The target is a host attachment protein from Candidatus Uhrbacteria.

Target sequence: MQISDHYLAYKEKTLLVVTNNELAKIYSVFERDVEELRTLKVKSAKPDERAGGTANSAPPDLDEVKKHDRLELYKSLNKLLFKLIKEDYKKIIICVPEAHKNEIVEEMHQDVKKLIGENVVPKNLASLPLDQMMRILQESKA

Starting minibinder: GEEEIERALRRAAREILKLPDAERVKFRFQNLLRRAEEMSDEEKEAAARRFAAANGMPPEVAEIVGEALGKAAGRVELFVELFKEEKAKQ

Predicted complex (target, then binder):
């Protein structure tokens, strides 16, 4: 994939991470070259019936299930990013829904955090094509 | 063994370093080396020829690229280290 000439090129090798609550897409970016490395997904876990509880108990709180799934996604992301940063990347950009911007960073190893720095974009870009993603990233740098 | 893996990667690094756009070609090779873990031997050979052609490398360099993909698929961190060492020798 290539970044269009309408957008700025990336002068440093960059990991671009685009997340929502259910997945994270990881891109490797340098100059105008873009490679999608991985998509991490929350496993579609059926709502777990709490073994040992009563048959008439209320179902699990959906917000707690969503939080658990999100934290598991971030842990998987951290493991992958920690491995990838050994490949001479200078910067990580995290796109994440505003509500979870602190939570995702808290799950990261300190060496990963160093490369993230202030590069947290509090937007869900996970469903966008590359050109739209790049446009929003350039507009959001302020 | 590991010595053969390192030798293959160093040969590829030296060929990349001959290019005016070596850092961009290094980036492309890193990504190819990662993808190679999921390739058959035939896919690796074809990818090596395409890589050499796309980056202005002589046809004989496709064999060097192919050997690196065959012996060192997925060894991106090792390649990055060896590339730095080869670059420092210039």
């Amino acid at each position: 994939m290539q970044i269009s000439d309408h957008y700025l090129a990336y002068k440093e090798k960059t990991l671009l991470v685009v997340t929502n609550n259910e997945l994270a897409k990881i891109y490797s970016v340098f100059e105008r070259d873009v490679e999608e490395l991985r998509t991490l997904k929350v496993k579609s876990a059926k709502p777990d019936e709490r073994a040992g509880g009563t048959a008439n108990s209320a179902p699990p709180d959906l917000d707690e299930v969503k939080k658990h799934d999100r934290l598991e996604l971030y842990k998987s992301l951290n493991k992958l990013l920690f491995k990838l940063i050994k490949e001479d990347y200078k910067k990580i950009i995290i796109c994440v829904p505003e509500a979870h911007k602190n939570e995702i960073v808290e799950e990261m190893h300190q060496d990963v955090k160093k490369l993230i720095g202030e590069n947290v974009v509090p937007k869900n870009l996970a469903s966008l094509p590359l050109d739209q993603m790049m446009r929003i990233l350039q507009e959001s740098k302020a | 063994g590991e010595e053969e893996i390192e030798r293959a990667l160093r040969r590829a690094a030296r060929e990349i370093l001959k290019l005016p756009d070596a850092e961009r070609v290094k980036f492309r090779f890193q990504n190819l080396l990662r993808r190679a873990e999921e390739m058959s031997d035939e896919e690796k050979e074809a990818a090596a020829r395409r890589f050499a052609a796309a980056n202005g490398m002589p046809p004989e360099v496709a064999e060097i690229v192919g050997e690196a993909l065959g012996k060192a698929a997925g060894r991106v961190e090792l390649f990055v280290e060896l590339f730095k060492e080869e670059k420092a020798k210039q």

Every structure and binding outcome here comes from computation rather than experiment.

## Step 1: R34→A

Does R34→A, in the binder's second helix, reduce binding? Yes, predicted binding falls sharply. R34 lies against target L37 and forms a salt bridge with target E87. Alanine has neither the reach nor the charge, which probably explains why this variant cannot be placed reliably on the target. The starting design remains the incumbent, the best so far.

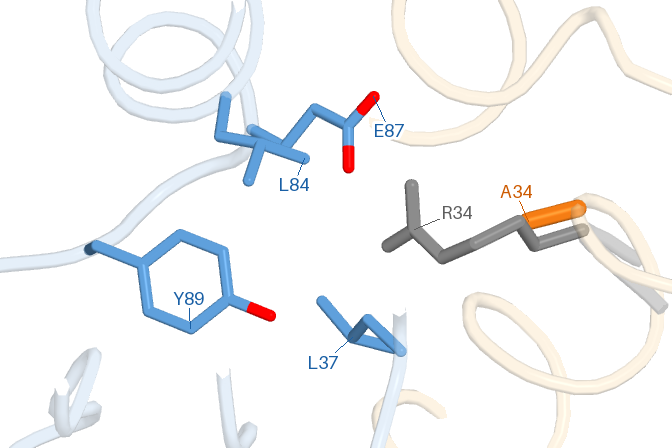
R34→A near target L37, L84, E87 and Y89, with the old side chain gray, the new one orange and target residues blue. These views use one predicted model apiece and draw its polar contacts as dashes; only those that persist from model to model count as bonds in the text.

## Step 2: N31→W and E77→Q

Do N31→W in helix 2 and E77→Q in helix 5 undermine the incumbent? Yes, modelled binding weakens. Binder N31 touches target E35, while tryptophan also reaches target D33 and V34 and hydrogen-bonds to target S28. Q77 still meets target K86. Elsewhere, binder Q30 loses its hydrogen bond to target K13. The bulky ring may displace its neighbours, but neither mutation is isolated.

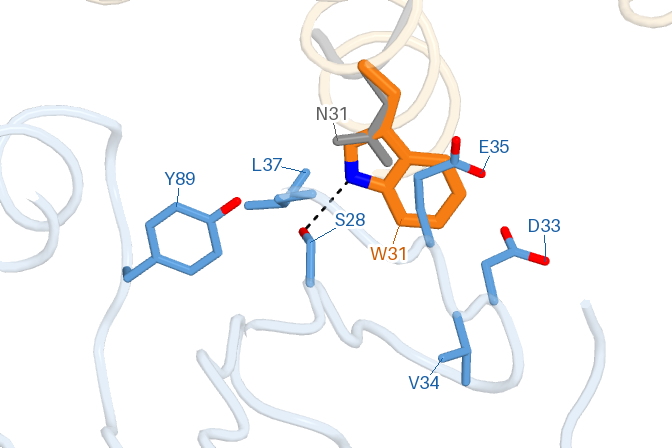
N31→W near target S28, D33, V34 and E35.

## Step 3: F83→M

Is F83→M, in helix 5, tolerated without loss of affinity? Yes, and predicted affinity improves greatly. Neither side chain steadily touches the target, so contacts do not explain the gain. Flexible methionine might help the binder's helices settle together. This variant becomes the incumbent.

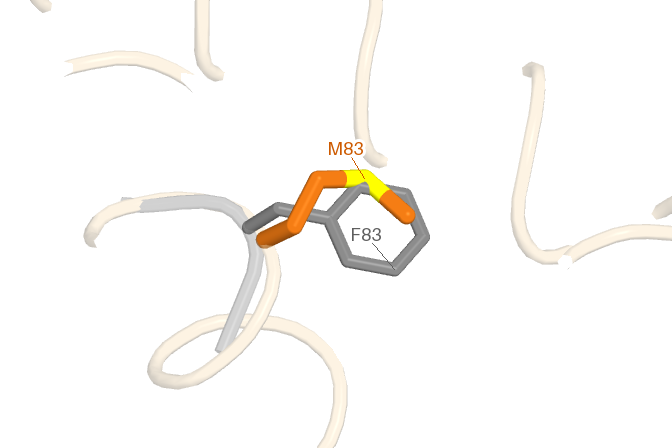
F83→M, with no target residue nearby.

## Step 4: D21→N

Would the loop mutation D21→N hurt the binder's grip? No, binding is expected to hold steady. Position 21 stays off the target. Nearby, binder R24 gains a hydrogen bond to target Q2 and a salt bridge with target D33, without evident benefit. The incumbent stays.

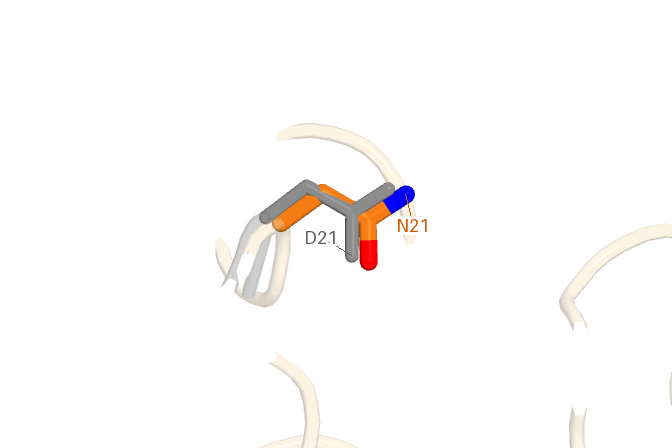
D21→N, with no target residue in view.

## Step 5: V80→A

With V80→A in helix 5, does the binder become less sticky? Yes, it is predicted to be far less sticky. Valine rests against target E87 and D88, whereas alanine reaches only E87. Binder R28 also loses its packing against target D33. The smaller side chain may leave this area poorly filled.

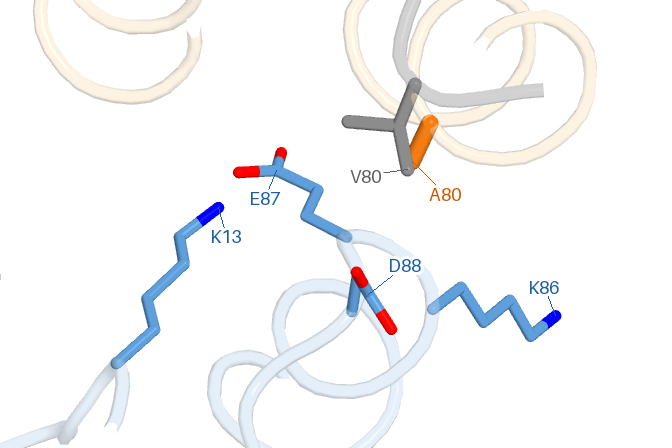
V80→A near target K13, K86, E87 and D88.

## Step 6: Q30→Y

Does Q30→Y, in helix 2, reduce binding? Yes, computed binding drops steeply. Glutamine touches target K13 and hydrogen-bonds to it, but with tyrosine no dependable bound arrangement emerges. A rigid ring probably cannot fit where the slender amide meets the lysine.

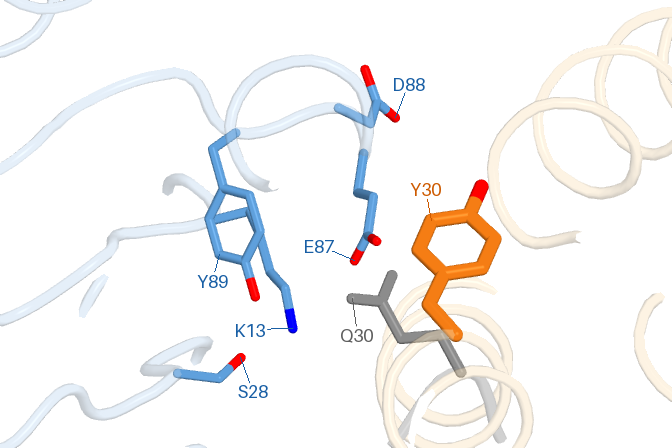
Q30→Y near target K13, E87, D88 and Y89.

## Step 7: F27→L and V80→R

Do F27→L in helix 2 and V80→R in helix 5 undermine the incumbent? Yes, severely, according to the prediction. Binder F27 covers target K13, S28, V29, F30 and D33, while binder V80 meets target E87 and D88. The variant's placement is uncertain. Losing the ring, crowding in an arginine, or both could be responsible.

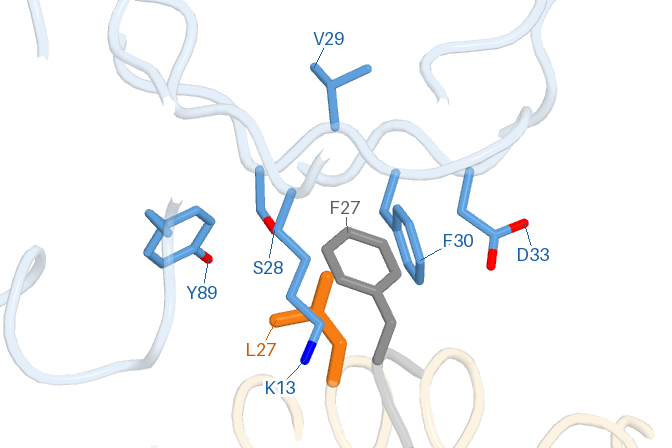
F27→L near target K13, S28, V29, F30 and D33.

## Step 8: E77→Y

Is E77→Y tolerated? Yes, with predicted affinity about unchanged. Tyrosine leans on target K86 as glutamate does, suggesting that negative charge is dispensable here. Binder V80 loses touch with target D88 at no apparent net cost. The incumbent keeps E77.

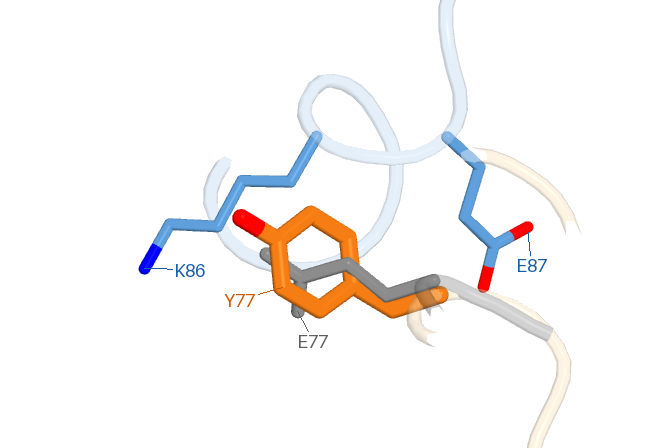
E77→Y beside target K86 and E87.

## Step 9: E77→D

Would E77→D hurt the binder's grip? Yes, the modelled grip is much weaker. Aspartate keeps the charge but is one carbon shorter, and it only grazes target K86 and E87. Binder K84 also loses its packing against target D88. Given the tyrosine result, reach seems to matter more than negative charge.

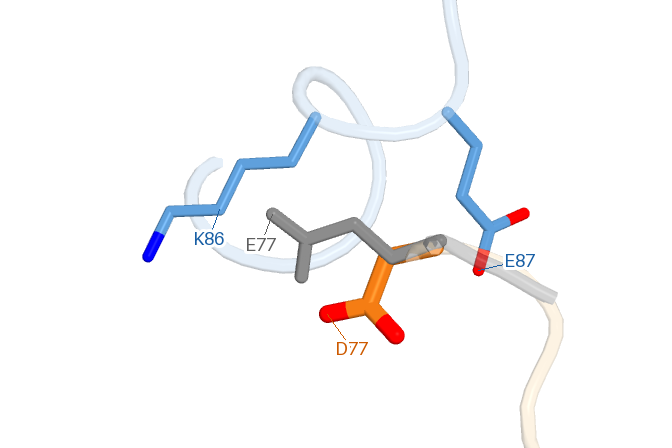
E77→D beside target K86 and E87.

## Step 10: E81→R

Does E81→R, in helix 5, make the binder less sticky? No, it is predicted to become stickier. Neither residue makes a lasting target contact, so the cause is unclear. A positive charge may suit a helix facing the acidic target E87 and D88. R81 joins M83 in the incumbent.

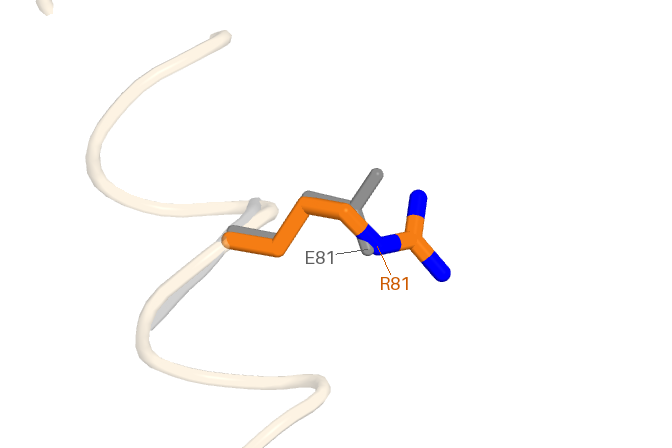
E81→R, with no target residue nearby.

## Step 11: A13→V

Does A13→V, in helix 1, reduce binding? Yes, the predicted loss is large. Neither residue engages the target, so contacts offer no explanation. Branched valine favors helices less than alanine does and might also crowd the binder's fold.

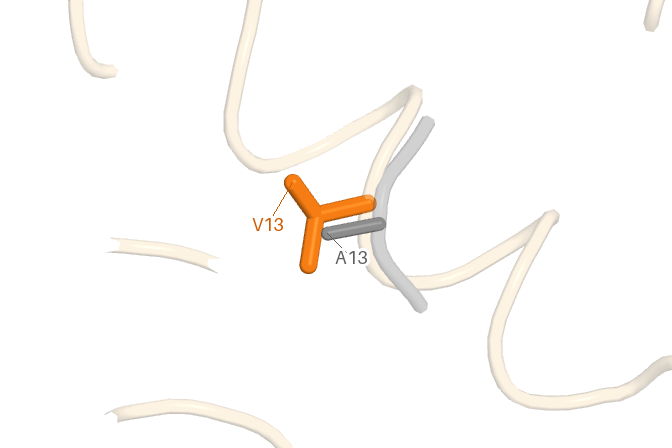
A13→V, with no target residue in view.

## Step 12: R7→E and D21→N

Do R7→E in helix 1 and D21→N in the loop undermine the incumbent? Yes, computed binding declines. Both positions stay off the target, though binder R24 again forms a salt bridge with target D33. Since D21→N alone is neutral in step 4, suspicion falls on the charge reversal or the combination.

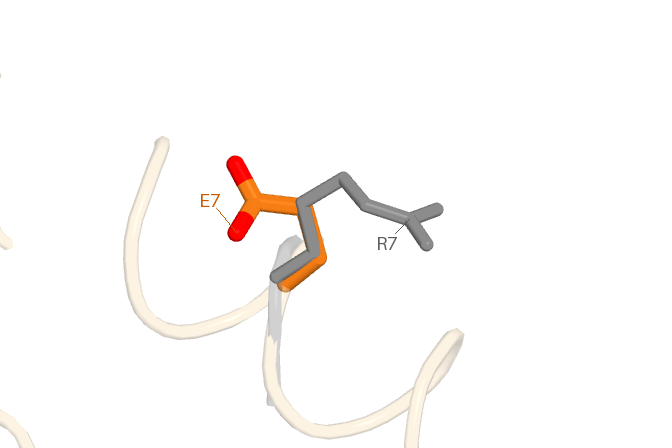
R7→E, with no target residue nearby.

## Step 13: Q30→N and E77→K

Are Q30→N and E77→K tolerated together? No, much predicted affinity is lost. The shorter N30 gives up the hydrogen bond to target K13, while K77 puts a positive charge beside the positive target K86. Both look unfavorable, but their shares cannot be separated.

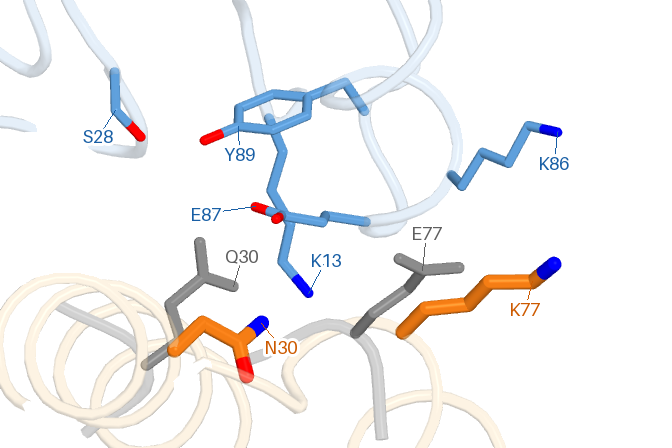
Q30→N and E77→K near target K13, K86, E87 and Y89.

## Step 14: D21→N and K87→E

Would D21→N with K87→E, in the binder's fifth helix, hurt its grip? No, the modelled grip improves. Neither position holds a target contact. The salt bridge from binder R24 to target D33 returns, but it also appears in steps that bring no gain. That points tentatively to K87→E or the pairing. Both mutations enter the incumbent.

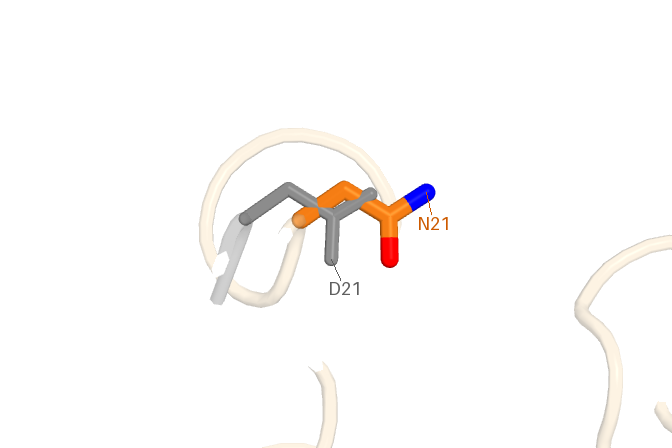
D21→N, with no target residue nearby.

## Step 15: F27→L

With F27→L alone, does the binder become less sticky? Yes, far less so in the prediction. Leucine touches target F30 and Y89, giving up target K13, S28, V29 and D33. Binder Q30 trades its hydrogen bonds to target K13 and Y89 for one to the backbone of target E87. The broad aromatic ring appears to seat this part of the helix.

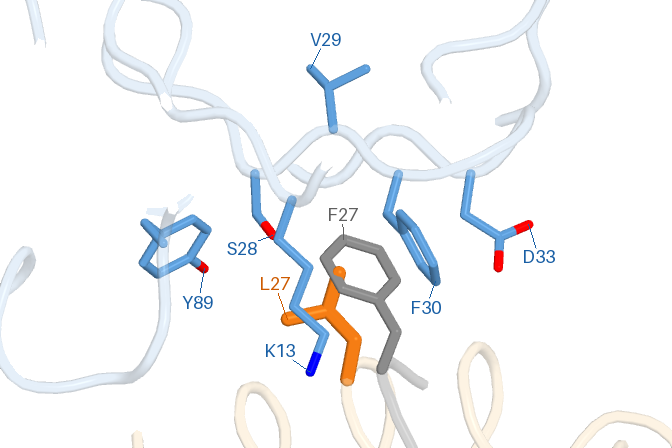
F27→L near target K13, S28, V29, F30, D33 and Y89.

## Step 16: V76→S and V80→I

Do V76→S and V80→I, both in helix 5, reduce binding? Yes, predicted binding falls a long way. Both valines rest on target E87. Isoleucine keeps that contact, serine replaces it with a hydrogen bond, and binder Q30 swaps its bond to target Y89 for bonds to target E87. New hydrogen bonds apparently cannot offset the altered fit, though either mutation could be responsible. The incumbent stays.

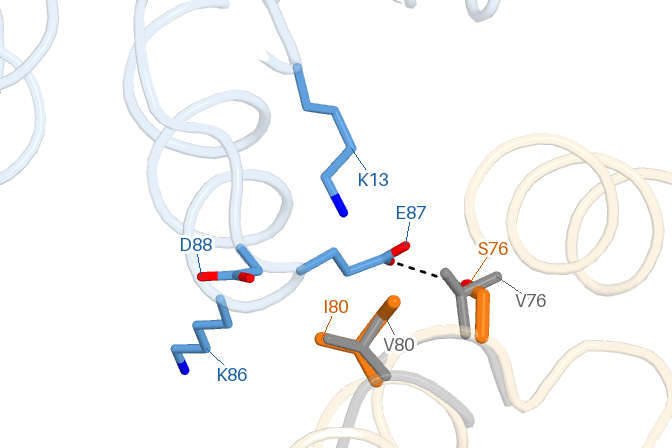
V76→S and V80→I near target K13, K86, E87 and D88.

## What the target wants

The best design comes from step 14 and carries D21→N, E81→R, F83→M and K87→E. It is predicted to bind far better than the starting design.

Final sequence: GEEEIERALRRAAREILKLPNAERVKFRFQNLLRRAEEMSDEEKEAAARRFAAANGMPPEVAEIVGEALGKAAGRVELFVRLMKEEEAKQ

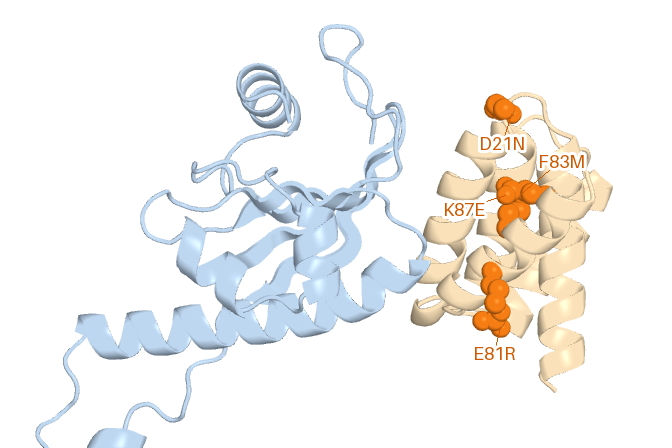
The final complex, with the target pale blue, the binder pale orange and the changed side chains as orange spheres.

The predictions favor preserving the binder's contact face on helices 2 and 5. On helix 2, that means an aromatic F27 over target K13 and S28 to F30, a glutamine at 30 that reaches target K13 and Y89, and a long, positive R34 paired with target E87. Binder R24 and R28 form salt bridges with target D33, as binder R35 does with target E35, though none is tested by mutation.

On helix 5, the predictions favor compact valines at 76 and 80 against target E87, and a residue at 77 long enough to meet target K86, such as glutamate or tyrosine. Binder K84 adds a salt bridge with target D88.

They disfavor shortening binder residues 27, 34, 77 or 80, placing tyrosine at 30, or enlarging A13 to valine. Tryptophan at 31 and lysine at 77 are suspect, though only from paired mutations. Every predicted gain comes from positions without steady target contact, so the most promising room for change lies around the contact face, especially along helix 5.